The starting design is a 63-residue minibinder with three helices, modelled against an HTH MarR-type domain-containing protein from Enterococcus.

Target sequence: MEKALGTFNMAVFAEIFSLMGNILFEEIGLEDLKLTKMEILELVVISSNEGITMSELAQQIGTSKVQISRSISGLEKAGFVVRKTNGVNRRNVNVYLEDAGKQLFVQKKKQVEDRLNAKTAQMAAEDIQQLSQSLTEAVGILRKYDILRTGNQCEKNTPFD

Starting design: NDFLFGMVVFVELATGDPELVNAAVRIYRRVRERDDDDDEEELLAEAAADFLRVLAEAKKKNQ

The predicted pose of the binder on its target:
């Protein structure tokens, strides 16, 4: 049976995305950190928003202030973060990465890079280049037709490529 | 089995860019906060499109 060209297959697209995500998750090796997913997500958000208040952190994570307080206490005991009272408003508690928290990301980045380089070492350089180019072209096509859902309002303002 | 969570961490490791990381966290939360037995393929397709946009912006900034 002959398929019409241009039919978008959501199932195939979702499968490719899922496979790539599983590969990345395995190479990141989050289990080596001995931290919960909640704790890791908190560190990621704090890293990107140093000085975030406990209330803002709970809101961005999508959990209760009680649960944030418990998990941040654990991270503070482990030496990854520190809580400080805001000098302007003492009721606000701001959260910062300690040096150990900053180094955790630096070390994990290096580890992930080494694992990915080892895993792709058997790939020919031209295949890596072709894969990169194909992904870039796919994004360009999706942007051309404004298929990317998340930035629909923002994408209407993006220059057409 | 939490590939979107892994992708949030990867965006942090690859870019360290607060805007891109915050966007990745919002994508992860949207999927995490859906309660029903939603079609996983549809959710993954939505997340894939959003994640490709995040990566394309990161590549632009690194050039």
């Amino acid at each position: 049976m002959e398929k019409a060209l241009g039919t978008f297959n959501m199932a195939v697209f979702a499968e490719i995305f899922s496979l790539m995500g599983n590969i990345l998750f395995e190479e990141i090796g989050l289990e080596d950190l001995k931290l919960t997913k909640m704790e890791i997500l908190e560190l990621v958000v704090i890293s990107s928003n140093e000085g975030i208040t406990m209330s803002e952190l709970a809101q961005q994570i999508g959990t209760s202030k009680v649960q944030i307080s418990r998990s941040i206490s654990g991270l503070e005991k482990a030496g990854f973060v520190v809580r400080k009272t805001n000098g302007v408003n003492r009721r606000n508690v701001n959260v910062y990465l300690e040096d150990a928290g900053k180094q955790l990301f630096v070390q994990k980045k290096k580890q992930v890079e080494d694992r990915l380089n080892a895993k792709t070492a058997q790939m020919a350089a031209e295949d890596i280049q072709q894969l990169s180019q194909s992904l870039t072209e796919a994004v360009g096509i999706l942007r051309k037709y404004d298929i990317l859902r998340t930035g629909n309002q923002c994408e209407k303002n993006t220059p057409f490529d | 089995n939490d590939f979107l969570f892994g992708m949030v961490v990867f965006v942090e490791l690859a870019t360290g860019d607060p805007e891109l990381v915050n966007a990745a966290v919002r994508i992860y939360r949207r999927v995490r906060e859906r309660d029903d037995d939603d079609d996983e393929e549809e959710l993954l397709a939505e997340a894939a499109a959003d994640f490709l946009r995040v990566l394309a912006e990161a590549k632009k900034k690194n050039q």

Helix 1 lays a row of hydrophobic side chains against target residues including F17, L24, I28 and L41, while its D2 forms a salt bridge with target K37. Helix 2 meets a more polar surface around target S48, N49 and Q60. Helix 3 rests on target F13, F17, V139 and L148.

All structures and outcomes here come from computation, not from experiment. Each variant is built on the best design so far, the current lead.

## Variant 1: V9I, R53P, A56I

Binder V9 sits against target I28 and L30, R53 lies on target R143 and L148, and A56 grazes target V139. My guess is that these three mutations together leave binding unchanged, so the starting design stays.

The larger I9 also reaches target I40, while P53 trades the arginine's partners for target T150 and I56 only brushes target R143. Small gains and losses may cancel.

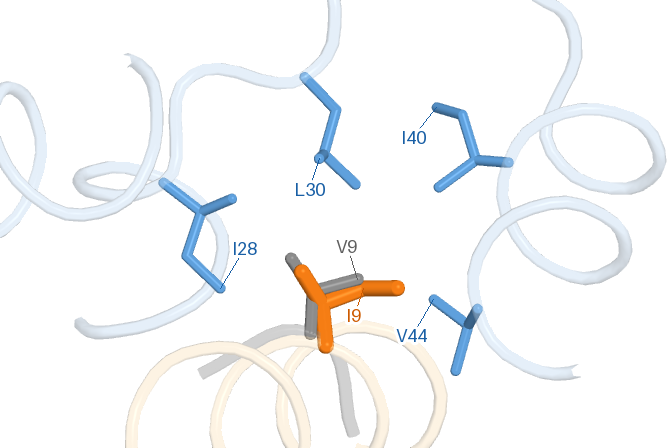
V9I beside target I28, L30, I40 and V44, with the old side chain gray, the new one orange and target residues blue. The close-ups each come from a single predicted structure, whose polar contacts are dashed; some don't hold up in repeat predictions, and the text doesn't count them.

## Variant 2: L4F, V8A, E41M

Binder L4 and E41 have no consistent partner, and V8 just reaches target L41 and V44. When these mutations are applied, the predicted hold on the target weakens, and they are dropped.

None of the new side chains finds a new partner, and the binder shifts position. The contacts don't reveal which mutation is responsible.

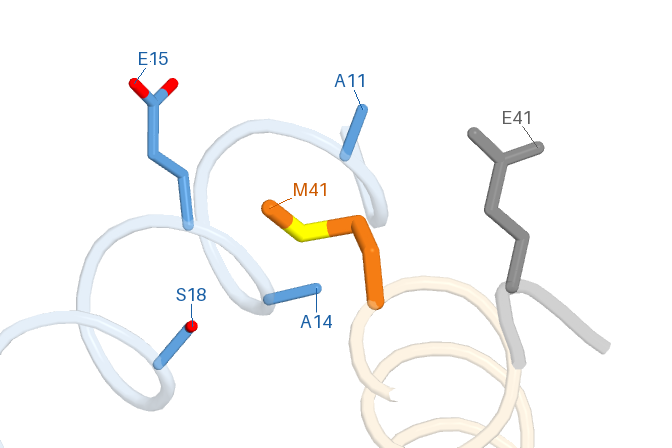
E41M near target A11, A14, E15 and S18, with the old binder overlaid on the new pose.

## Variant 3: E12K

On helix 1, E12 rests against target V44 and F105 and hydrogen-bonds to target S47. Relative to the current lead, E12K is predicted to favor complex formation, and it is carried forward.

Lysine keeps the same partners, so the contacts alone don't explain the gain. Its longer hydrocarbon stem may suit the nonpolar patch, or the reversed charge may help.

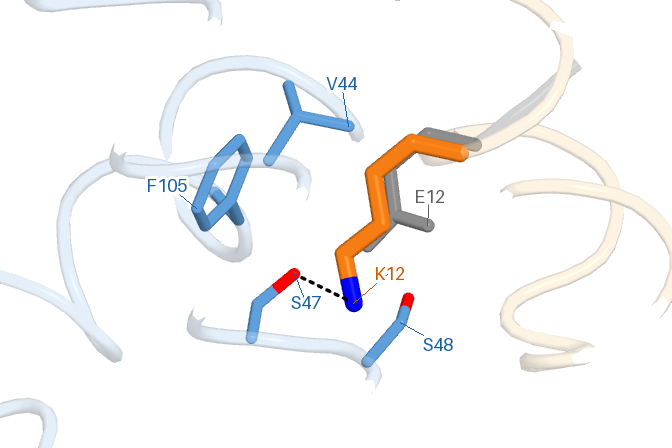
E12K with target V44, S47, S48 and F105.

## Variant 4: R30F

In the current lead, R30 on helix 2 makes no lasting contact with the target. Predicted binding after R30F is worse, so arginine stays.

Phenylalanine finds no partner either, yet the pose changes. The cost is probably indirect, perhaps from putting an aromatic ring where a charged side chain suits the binder better.

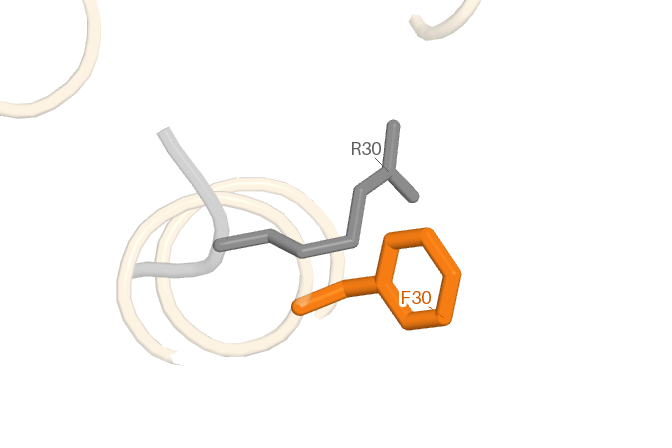
R30F, with the old binder overlaid on the new pose and no target residue near enough to draw.

## Variant 5: N1D, D2E, A49V

Binder N1 grazes target K37, while D2 forms a salt bridge with that lysine and touches target F25. On helix 3, A49 lightly meets target L148. My guess is that this trio weakens binding, and it is not kept.

E2 preserves the aspartate's interactions, D1 loses touch with the target, and V49 skims target I147. Binder F51 even gains contact with target F17, so the loss has no clear explanation in the contacts.

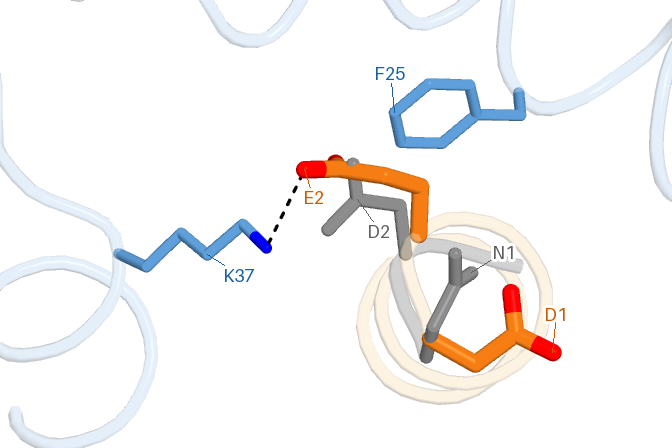
D2E and N1D beside target F25 and K37.

## Variant 6: F3L, A56K, K59T

Binder F3 lies against target F17 and G21, whereas A56 and K59 have no stable partners. With these mutations, modelled contact with the target weakens, and the current lead stands.

L3 keeps target G21 but loses F17, the other two positions remain unengaged, and the binder moves. Leucine may give up aromatic packing without getting anything back, though its effect isn't isolated.

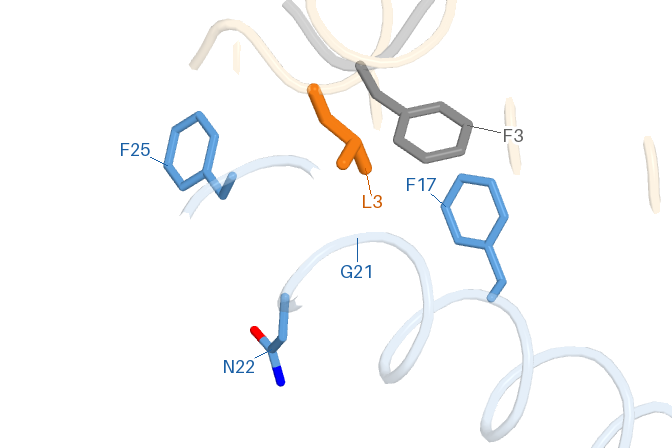
F3L with target F17, G21, N22 and F25.

## Variant 7: K12Y, L13V, R26L

Binder K12 contacts target V44, S47 and F105, and L13 nestles against target F105, K108 and K109. Binder R26 has no regular partner. Relative to the current lead, this set seems to disfavor complex formation in the model and is discarded.

Y12 retains the lysine's partners, and L26 stays unengaged. The shorter V13 loses target F105 and K108, despite adding a backbone hydrogen bond to K109. That lost reach is a plausible cause, as is valine's lower preference for helices.

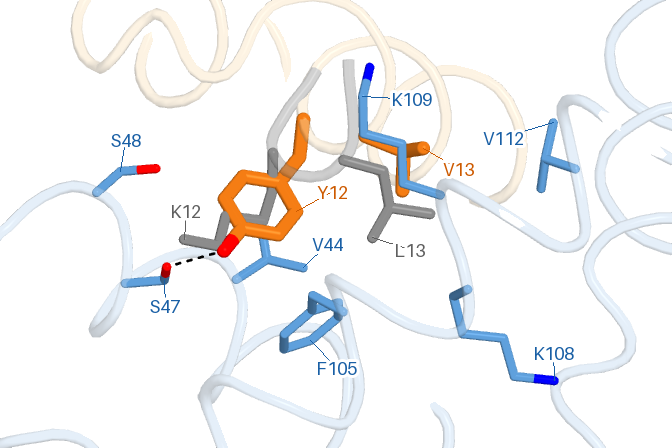
K12Y and L13V among target V44, S47, F105, K108 and K109.

## Variant 8: F5Y, F10L, N22H

Binder F5 sits among target L30, K37, I40 and L41, and F10 covers target L24 and I28. Binder N22 hydrogen-bonds to target N49. Predicted binding after these mutations is far worse than that of the current lead, which stays.

Y5 loses target I40, L10 loses target I28, and H22 bonds to target Q60 instead. The pose shifts, and binder V25 leaves target V45. A hydroxyl in a largely greasy site and a smaller side chain nearby could both loosen packing, but the blame can't be divided.

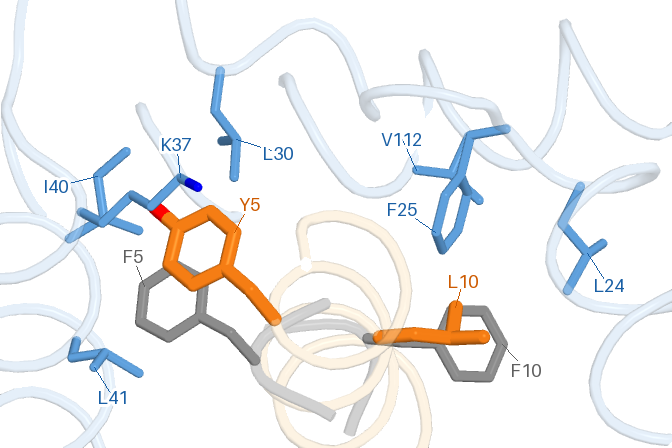
F5Y and F10L with target L24, L30, K37, I40 and L41.

## Variant 9: F3A

This mutation removes the ring that binder F3 sets against target F17 and G21. My guess is that F3A strengthens binding, and the variant becomes the current lead.

A3 touches target S18 and G21 and makes a backbone hydrogen bond to target N22. Elsewhere, binder F5, R29 and F51 gain packing against target F25, Q60 and F17, respectively. A methyl group probably lets the helices settle closer, where phenylalanine, and perhaps the earlier leucine, is too bulky.

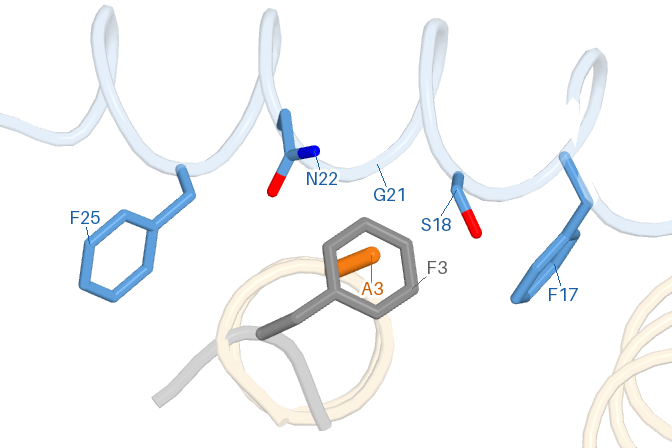
F3A facing target F17, S18, G21, N22 and F25.

## Variant 10: V21T, A56L, K60R

On helix 2, V21 touches target S48, while A56 and K60 on helix 3 have no lasting contacts. When these mutations are applied, contact with the target is expected to strengthen. All three are carried forward.

T21 stays on target S48, L56 now reaches target V139, and R60 remains free. The added hydrophobic contact is an appealing explanation, though threonine may also suit its polar neighbor.

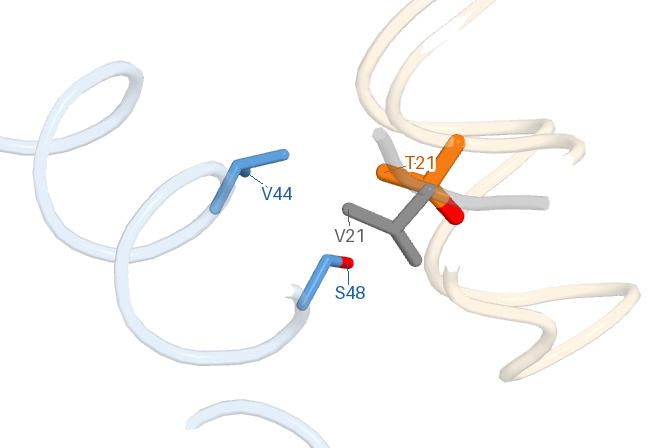
V21T beside target V44 and S48.

## Variant 11: A49P

Within helix 3, A49 lightly touches target M10, F13 and L148. Relative to the current lead, A49P is predicted to disfavor complex formation, so alanine stays.

P49 no longer reaches target F13, and binder R32 loses its hydrogen bond to the backbone of target I61. Proline cannot donate a helical hydrogen bond, so it may distort the helix and disturb distant contacts.

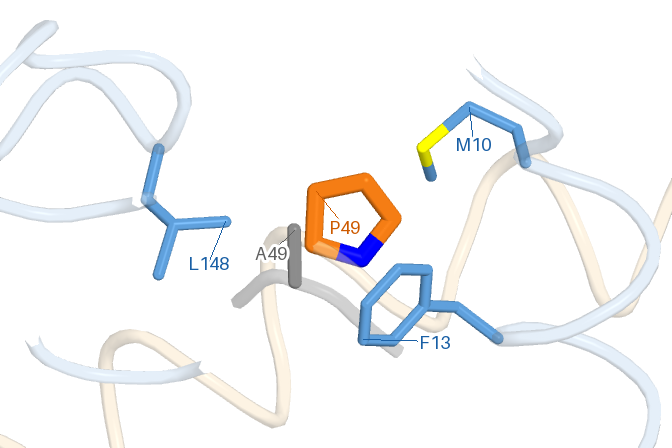
A49P near target M10, F13 and L148.

## Variant 12: R32M

On helix 2, R32 hydrogen-bonds to the backbone of target I61. Computed binding after R32M is on par with that of the current lead, which is retained.

Methionine makes no persistent contact, but binder R29 picks up a bond to that same backbone while giving up its packing on target Q60. One arginine may be covering for the other.

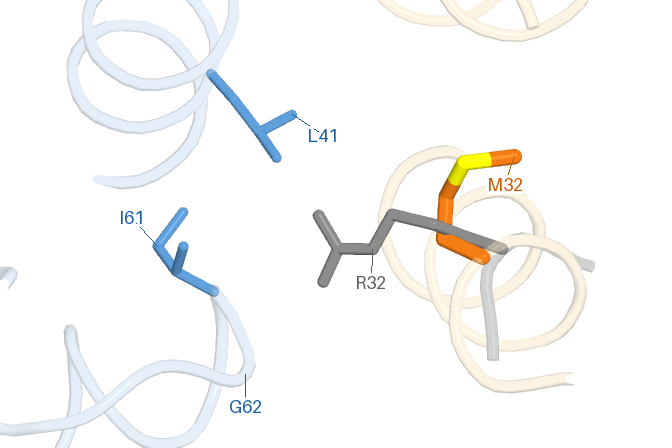
R32M with target L41, I61 and G62.

## Variant 13: F10V, L56W, R60Y

Binder F10 rests on target L24 and L56 on target V139, while R60 is unengaged. I expect these mutations to weaken binding, and they are left behind.

V10 still meets target L24, W56 swaps target V139 for R143, and Y60 finds no partner. Valine may underfill its site, and tryptophan may be too large for the spot leucine occupies.

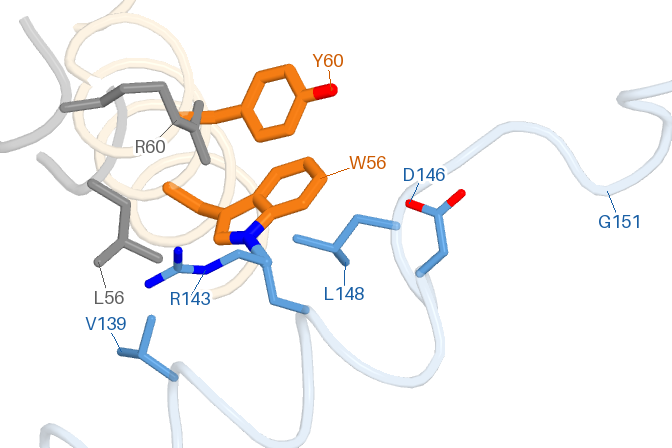
L56W and R60Y near target V139, R143, D146 and L148.

## Variant 14: R29E, L52K, R60F

Binder R29 hydrogen-bonds to the backbone of target Q59 and Q60 and lies along Q60 and I61. Binder L52 sits against target F13 and L148, and R60 is free. With these mutations, the predicted hold on the target weakens sharply, and none is kept.

E29 retains only its packing on target I61, and neither K52 nor F60 engages. The pose shifts, and binder A3 loses its contacts. Glutamate cannot donate hydrogen bonds to backbone carbonyls, and lysine brings charge to a hydrophobic patch, so either could be costly.

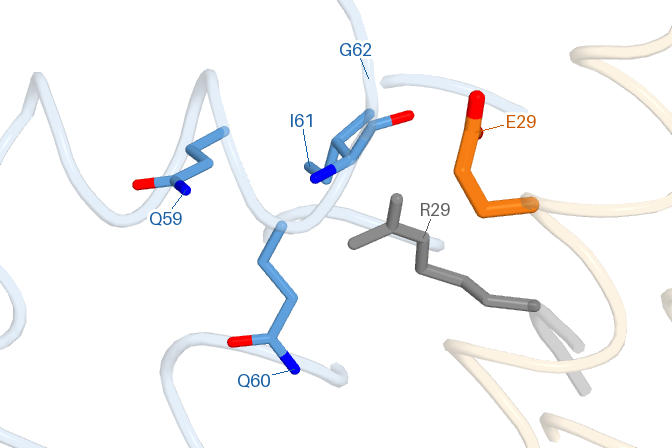
R29E beside target Q59, Q60, I61 and G62.

## Variant 15: V9L

In the current lead, V9 on helix 1 touches target I28. V9L seems to leave modelled complex formation unaffected, so valine stays.

Leucine also reaches target L30, without evident benefit. Together with the earlier isoleucine, this suggests a site that accepts several aliphatic shapes.

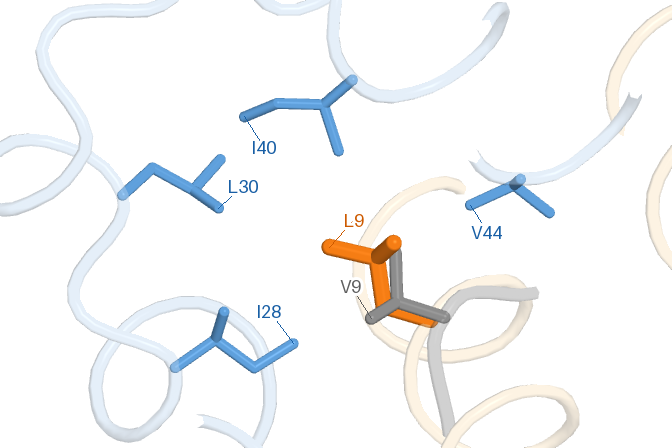
V9L with target I28, L30, I40 and V44.

## Variant 16: R29Q, E41K, A48F

Binder R29 engages target Q59 through I61, E41 has no regular partner, and A48 tucks against target F13 and F17. Predicted binding after these mutations is worse, so the current lead holds.

Q29 bonds to the backbone of target Q60 and I61 but lacks arginine's packing, and K41 grazes target A14. F48 exchanges target F13 for S18, and binder A3 loses its bond to target N22. The new ring may crowd helix 1, although the shorter Q29 could also contribute.

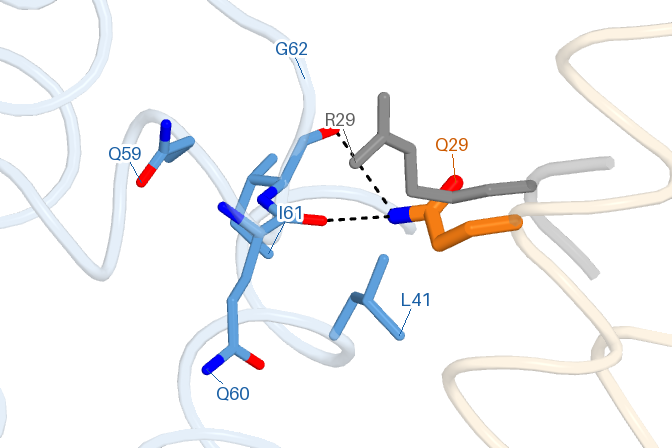
R29Q with target L41, Q59, Q60, I61 and G62.

## Variant 17: E42R

On helix 3, E42 only brushes target K3. My guess is that E42R leaves binding unchanged, and it is not adopted.

R42 has no stable partner. Binder R29 moves from target Q60 toward G62, while binder E41 and L56 pick up target A11 and R143, respectively. The charge at this peripheral position appears to matter little.

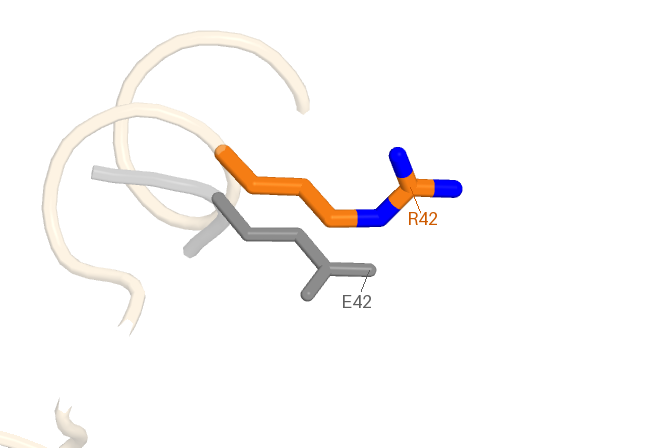
E42R, with no target residue close enough to draw.

## What this target wants

The best design overall carries F3A, E12K, V21T, A56L and K60R. It is predicted to bind far better than the start, with a confidently modelled interface.

Final design: NDALFGMVVFVKLATGDPELTNAAVRIYRRVRERDDDDDEEELLAEAAADFLRVLLEAKRKNQ

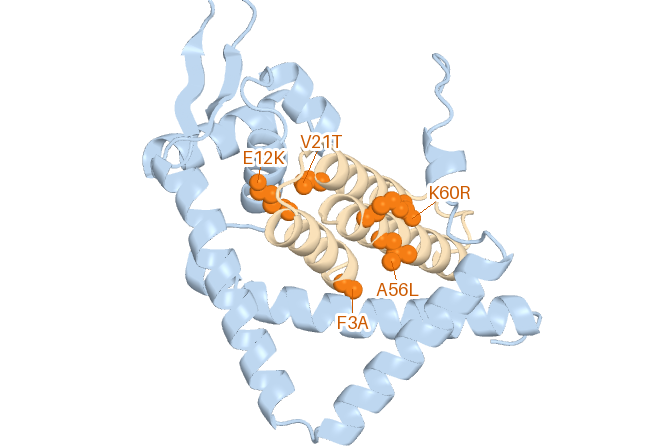
The final complex, with the target pale blue, the binder pale orange and side chains that differ from the start as orange spheres.

On helix 1, the predictions favor a small alanine at position 3 against target G21, followed by substantial hydrophobic side chains: F5 by target I40 and L41, F10 on target L24 and L13 on target F105. Position 9 accepts valine or leucine, and lysine beats glutamate at position 12.

On helix 2, they favor polar side chains, with T21 by target S48, N22 bonding to target N49, and R29 donating hydrogen bonds to the target backbone around Q60. Binder R32 appears replaceable. On helix 3, the favored arrangement is alanine at 48 and 49, with leucines at 52 and 56 covering target F13, L148 and V139.

The predictions argue directly against proline at binder position 49 and phenylalanine at 30. Less certainly, because these mutations come in groups, they discourage shrinking F10 or L13, adding a hydroxyl to F5, placing aromatic bulk at 48 or 56, and putting an acid at 29 or a charge at 52.